Scientist: A leucine on a helix near the start of our target, a bacterial cytoplasmic protein, sits among the hydrophobic side chains of an 86-residue minibinder.

The target sequence is: MSRTLREQLAVQVVIKEIQEAYRQRKLIKTGDCIDDMLRDSLFEADVEKVILNATSIEKVMPATSSRASSPKNTHYVIPGESTKCIKIFCKVCSNYHPETGEFMMWRLTSFCISK

The starting binder is: SEIERARRILAPLVSRYIKAYFKHDLPEMHFAIREARKVFREYRRKAGKNAKPEDVEELRTDVRLLKKLHRAYGGELTPEEEQDDN

Structure prediction before any mutation:
Amino acid sequence: MSRTLREQLAVQVVIKEIQEAYRQRKLIKTGDCIDDMLRDSLFEADVEKVILNATSIEKVMPATSSRASSPKNTHYVIPGESTKCIKIFCKVCSNYHPETGEFMMWRLTSFCISK
Amino acid sequence: SEIERARRILAPLVSRYIKAYFKHDLPEMHFAIREARKVFREYRRKAGKNAKPEDVEELRTDVRLLKKLHRAYGGELTPEEEQDDN
Repeated sequence: MSRTLREQLAVQVVIKEIQEAYRQRKLIKTGDCIDDMLRDSLFEADVEKVILNATSIEKVMPATSSRASSPKNTHYVIPGESTKCIKIFCKVCSNYHPETGEFMMWRLTSFCISK
Repeated sequence: SEIERARRILAPLVSRYIKAYFKHDLPEMHFAIREARKVFREYRRKAGKNAKPEDVEELRTDVRLLKKLHRAYGGELTPEEEQDDN
């Protein structure tokens, strides 16, 4: 199986995991995310639309910040639009335990109007 | 080689699963999983004890990814299908 097909499968698994976390109220917003939403007058209905309508991941980035809890943490950029059809920059991070390396949670780290 | 043959058969099945996934075609998705599992079992049978461990794990992981996406979608698998393939 080609690397591209394997990547396509993995992306769809990640999207489903993020959507399920959202439905279970386990997609935790960071302070930065909340600040983004307040600044851009974005609401929970906008988050719901972008997350539940997601079919792709635009970009995958390792978390390289000194604030990252684990080198396994990964950022996923999800393309989407607000309920008013304004383009949204949406970034979700998988967080792993720094000692055990076990998956801990999904966090919504950015949610703002794209420039 | 047997691993190259298995890869050539498996790739179209994965593509078939992905296409069915976006069409919400559960029977087609399940069929693709059953056929992918057959590819892995046939590889194990033909390669026997001479199969490289890394090649076995590669194919097992591919089948595992298909099953993981299927479960996340909400598709059913039999108890036998839920187990890792040997």

How do they meet?

Colleague: That leucine is the target's Leu9. The binder reaches it with Val14 and Ile18 from helix 1, and Leu65, Leu66 and Leu69 from helix 3. Nearby, the target's Arg6 and Glu17 form salt bridges with the binder. All the structures and binding effects here are computed estimates that still need experimental testing.

Scientist: Take the binder's Leu65, which rests against target Leu9. How's binding affected by Leu65Phe?

Colleague: Very negatively, by prediction. No reliable bound arrangement emerges, but a rigid aromatic ring may be too bulky to fit against the target helix.

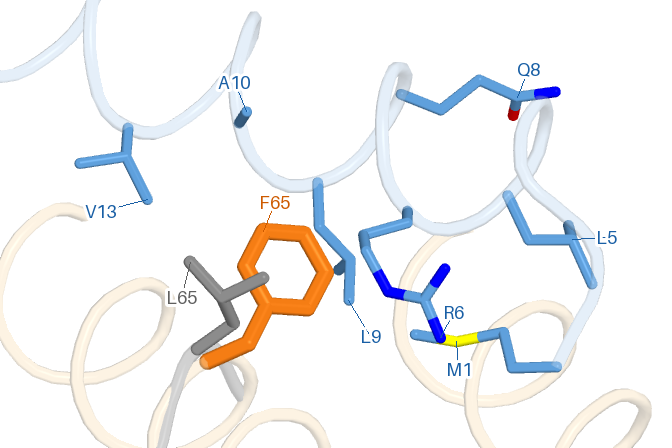
Leu65Phe overlaid on the earlier pose near target Leu9 and Val13, with the old side chain gray, the new one orange and target residues blue. Dashes in these pictures mark polar contacts in a single prediction; the discussion ignores those that don't recur across predictions.

Scientist: On binder helix 3, Asp62 touches target Met1 and forms the salt bridge to Arg6. Verdict on Asp62Met?

Colleague: Strongly detrimental to predicted binding. Methionine removes the charge and adds a long, flexible chain, but with the binder's placement uncertain, I can't say which matters.

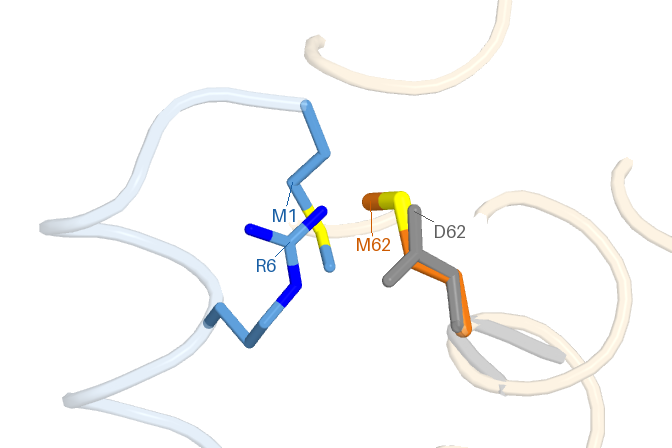
Asp62Met overlaid on the earlier pose, beside target Met1 and Arg6.

Scientist: Phe22, on binder helix 1, lies against target Gln12. Does Phe22Gln make this a better binder?

Colleague: No, it's predicted to be a worse one, with no dependable pose. A flexible polar side chain probably can't replace the ring's broad surface.

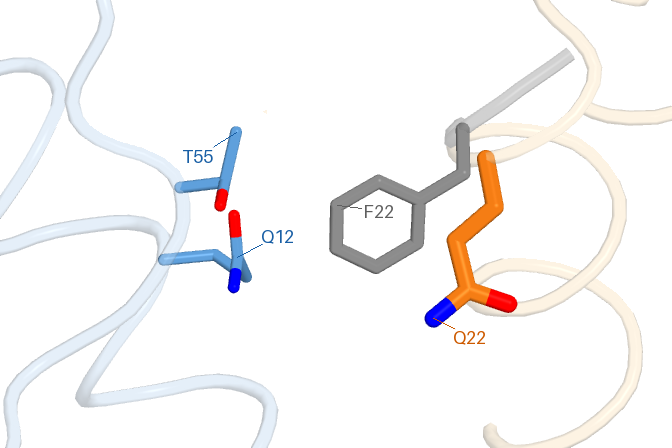
Phe22Gln with target Gln12 and Thr55.

Scientist: Binder Arg7, on helix 1, grazes target Met1, while binder Leu69 contacts target Leu9, Gln12 and Val13. How's binding affected by Arg7Met + Leu69Arg?

Colleague: It's expected to suffer badly, and the complex is poorly defined. I suspect the charge placed in a largely hydrophobic contact, though either substitution could contribute.

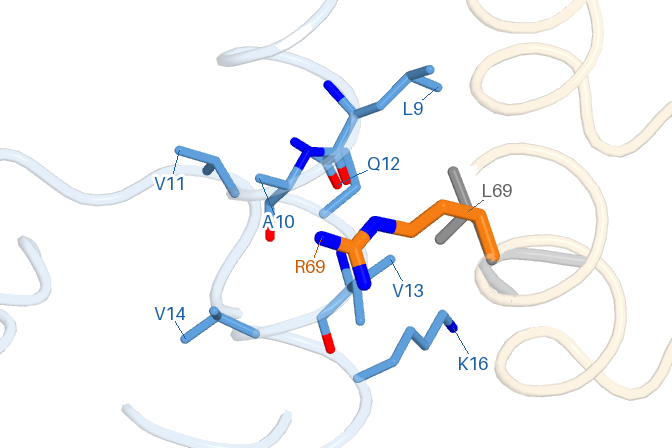
Leu69Arg overlaid on the earlier pose, near target Leu9, Gln12 and Val13.

Scientist: Back to the binder's Phe22 and its contact with target Gln12. Verdict on Phe22Met?

Colleague: Detrimental in the prediction, with no trustworthy new contacts to inspect. Methionine is nonpolar yet falls short as glutamine does, which suggests the ring's shape matters.

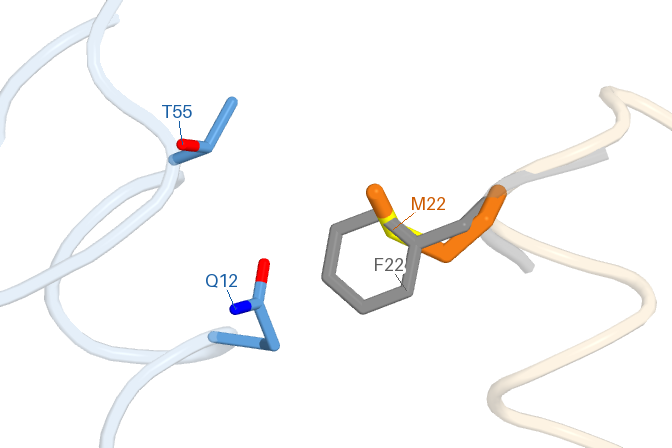
Phe22Met with target Gln12 and Thr55.

Scientist: Tyr21, on binder helix 1, meets target Gln12 and Lys16. Lys68, on binder helix 3, touches target Val13 and pairs with Glu17. Does Tyr21Leu + Lys68Tyr make a better binder?

Colleague: No, a worse one as modelled, and its position on the target is unclear. Losing the salt bridge might cost something, but this step can't separate the substitutions.

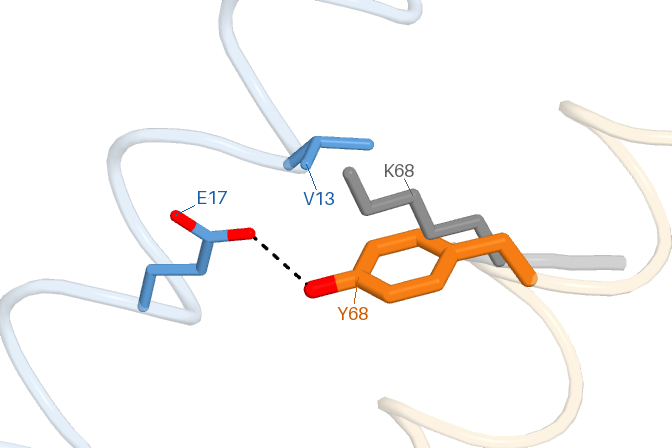
Lys68Tyr with target Val13 and Glu17.

Scientist: Binder Val63, on helix 3, has no consistent target contact, whereas Tyr21 lies against target Gln12 and Lys16. How's binding affected by Tyr21Leu + Val63Ile?

Colleague: Negatively, the prediction says, without a clear structure to explain it. This pair and the previous one share Tyr21Leu, but neither isolates it. The larger isoleucine could, for instance, disturb the binder's own packing.

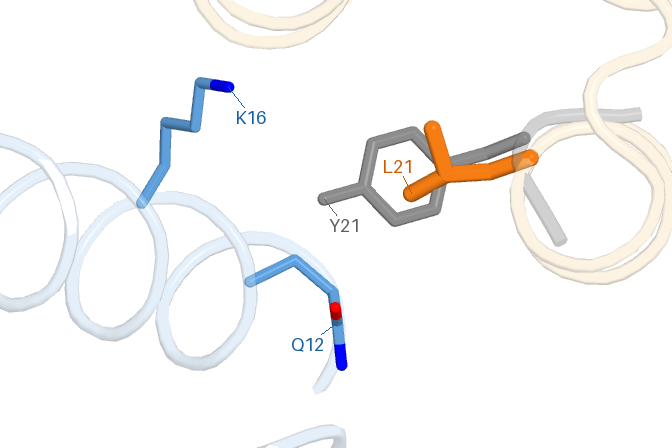
Tyr21Leu with target Gln12 and Lys16.

Scientist: Neither Tyr17 on binder helix 1 nor Thr61 on helix 3 keeps in contact with the target. Verdict on Tyr17Phe + Thr61Glu?

Colleague: Beneficial for predicted binding, so both carry forward in the current lead. Phe17 now meets target Leu9, while Glu61 has no regular partner. Elsewhere, binder Tyr21 gains a hydrogen bond to target Gln12, and binder Glu58 and Tyr73 reach target Arg6 and Lys16, respectively. Dropping the hydroxyl plausibly lets the ring settle beside the leucine, though Glu61 may also help by adding negative charge near Arg6.

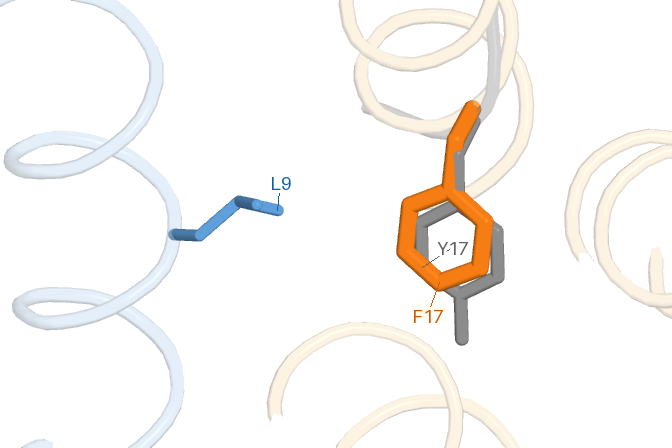
Tyr17Phe with target Leu9.

Scientist: In the current lead, Asp62 still touches target Met1 and pairs with Arg6. Does Asp62Trp make a better binder?

Colleague: No, it's computed to be worse. The binding geometry is unresolved, but tryptophan's large ring system may crowd this end of the target helix.

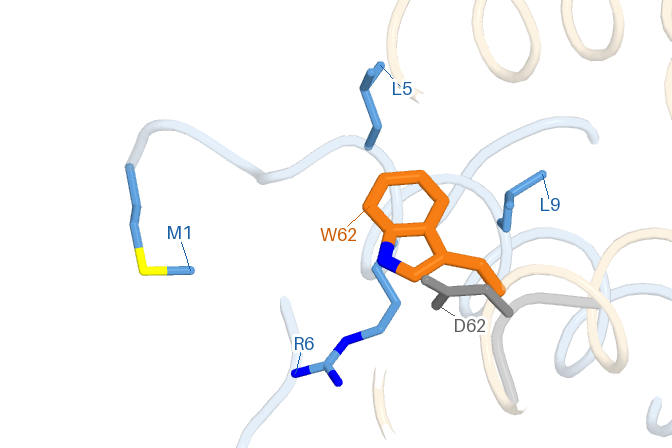
Asp62Trp among target Met1, Leu5, Arg6 and Leu9.

Scientist: Suppose that same aspartate changes along with binder Leu65, which now contacts target Leu9 and Val13. How's binding affected by Asp62Glu + Leu65Val?

Colleague: Predicted binding falls sharply, and no convincing complex forms. Keeping the negative charge isn't enough in this pair. Valine may be too short to fill leucine's place, glutamate may fit poorly, or both.

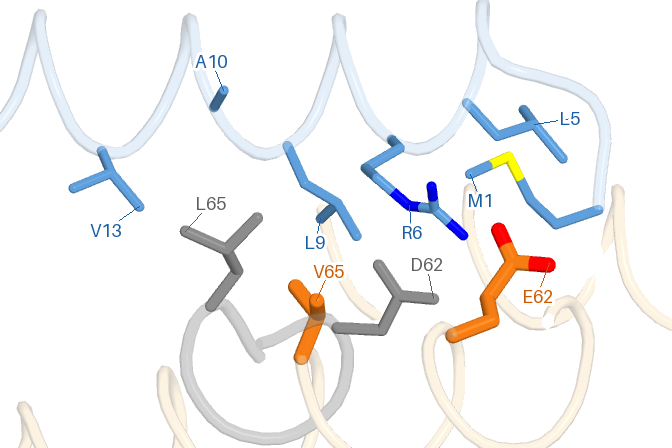
Asp62Glu + Leu65Val near target Met1, Arg6, Leu9 and Val13.

Scientist: Staying with binder Leu65 against target Leu9 and Val13, what's the verdict on Leu65Glu?

Colleague: Highly detrimental, as computed, with the pose left in doubt. Burying a carboxylate against nonpolar side chains is probably costly. Together with the other replacements, it suggests this spot needs both leucine's shape and its hydrophobicity.

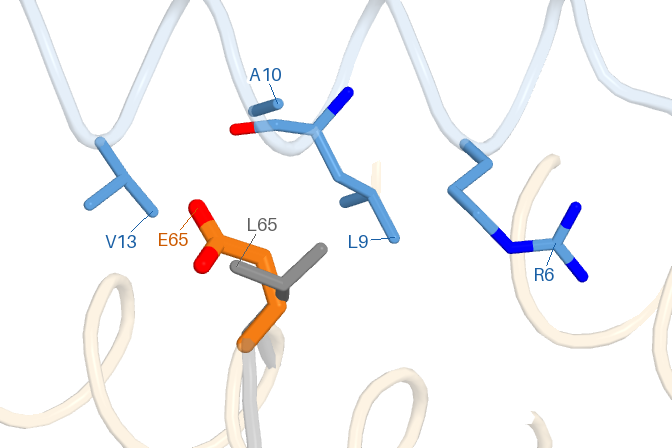
Leu65Glu overlaid on the earlier pose, with target Arg6, Leu9, Ala10 and Val13.

Scientist: Leu10, on binder helix 1, only brushes target Met1, and binder Leu69 now rests on target Gln12 and Val13. Does Leu10Ala + Leu69Phe improve the binder?

Colleague: No, it's predicted to be much worse and can't be placed reliably. Like arginine, phenylalanine may be too large for position 69, but both come with another substitution, so that remains an inference.

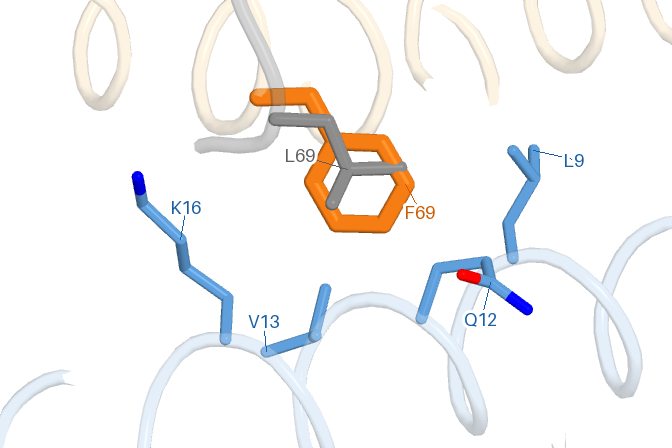
Leu69Phe with target Leu9, Gln12, Val13 and Lys16.

Scientist: And binder Leu10 alone, with its glancing contact to target Met1? How's binding affected by Leu10Lys?

Colleague: Negatively, in the prediction. Yet Lys10 makes fuller contact with Met1, and binder Val14 picks up target Leu5, so the contacts don't explain the decline.

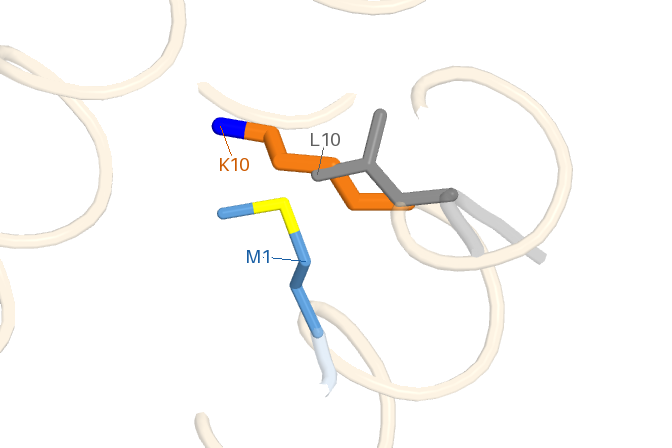
Leu10Lys with target Met1.

Scientist: Binder Phe17 leans on target Leu9. Binder Tyr21 lies along target Gln12 and Lys16, hydrogen-bonding to the glutamine. Verdict on Phe17Ile + Tyr21Arg?

Colleague: Severely detrimental to modelled binding, with no well-defined pose. Isoleucine may not reach Leu9 as the ring does, and arginine may be repelled by Lys16. I can't apportion the loss.

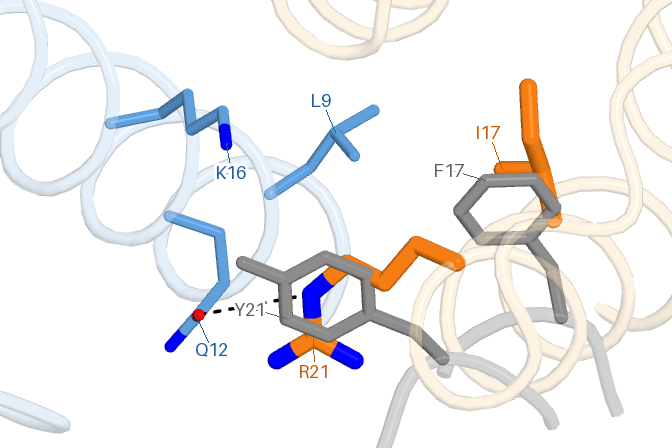
Phe17Ile + Tyr21Arg with target Leu9, Gln12 and Lys16.

Scientist: The current lead retains Asp62, next to target Met1 and salt-bridged to Arg6. Does Asp62Ile make a better binder?

Colleague: Yes, it's predicted to, and it joins the current lead. Ile62 nestles against target Leu5 and Arg6. Binder Ala11 and Val14 also gain Leu5, and binder Phe22 reaches target Thr55. In exchange, target Met1 loses its contact with binder Val14 and its backbone hydrogen bond with binder Arg7, and binder Ile18 leaves target Gln8.

Hydrophobic contact around Leu5 seems to outweigh the salt bridge. Since methionine and tryptophan both fare worse than aspartate, a compact, branched shape probably matters, although the methionine comparison is in the starting binder.

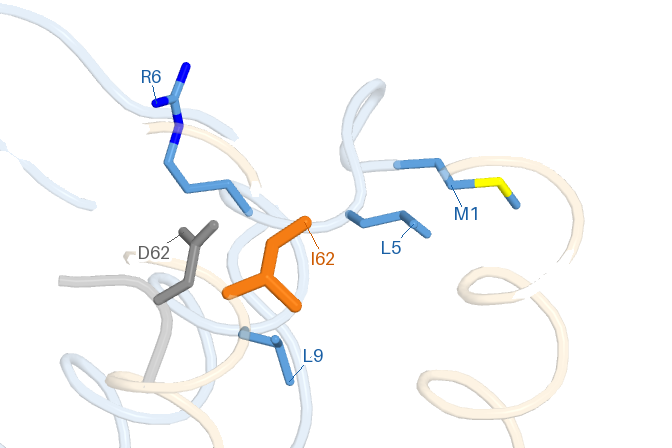
Asp62Ile among target Met1, Leu5, Arg6 and Leu9.

Scientist: In this lead, the binder's Tyr21 only skims target Gln12 and Lys16. How's binding affected by Tyr21Leu alone?

Colleague: Positively, by prediction, so it carries forward. Leu21 itself hardly meets Gln12, but binder Ile18, Glu58 and Leu69 gain contacts with target Gln12, Arg6 and Leu9, respectively, while binder Leu65 loses target Ala10. The smaller side chain may let the helices seat better. The earlier losses involving Tyr21Leu could reflect its partner substitutions or the different surrounding sequence.

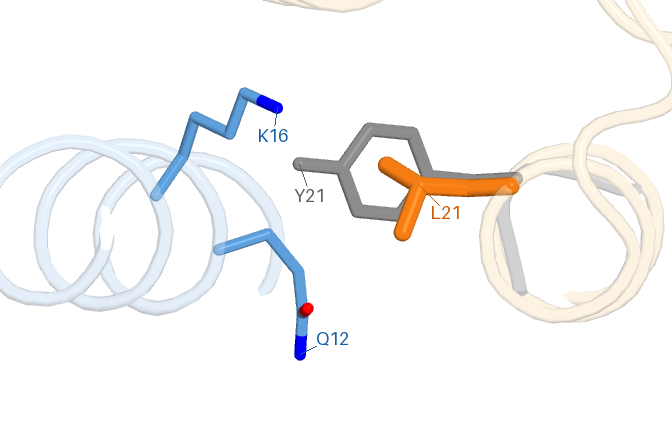
Tyr21Leu beside target Gln12 and Lys16.

Scientist: Which design ranks highest overall?

Colleague: The one carrying Tyr17Phe + Tyr21Leu + Thr61Glu + Asp62Ile. It's predicted to bind far better than the starting design, and its interface is modelled with confidence.

Its sequence is: SEIERARRILAPLVSRFIKALFKHDLPEMHFAIREARKVFREYRRKAGKNAKPEDVEELREIVRLLKKLHRAYGGELTPEEEQDDN

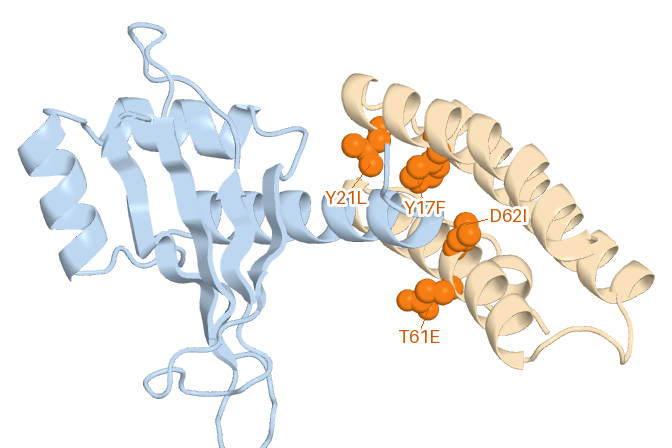
The whole final complex, with the target pale blue, the binder pale orange and side chains that differ from the start as orange spheres.

Scientist: So what does this target want from a binder?

Colleague: The predictions favor a closely fitted hydrophobic face along the target's Leu5, Leu9 and Val13. Binder Val14, Phe17, Ile18, Leu65, Leu66 and Leu69 surround Leu9, while binder Ala11, Val14 and a compact, branched Ile62 cover Leu5. At the edges, binder Glu58 and Glu61 flank target Arg6, binder Lys68 joins Leu69 on target Val13, and binder Ala72 and Tyr73 meet target Lys16.

On the binder, they favor keeping leucine at 10 and 65, and probably at 69, with an aromatic ring at 22 against target Gln12 and Thr55. Phe17 and Glu61 are supported as a pair, and leucine at 21 once the other substitutions are present. They argue against a ring or an acid at 65, long or bulky side chains at 62, flexible ones at 22 and, less certainly, added bulk or charge at 69.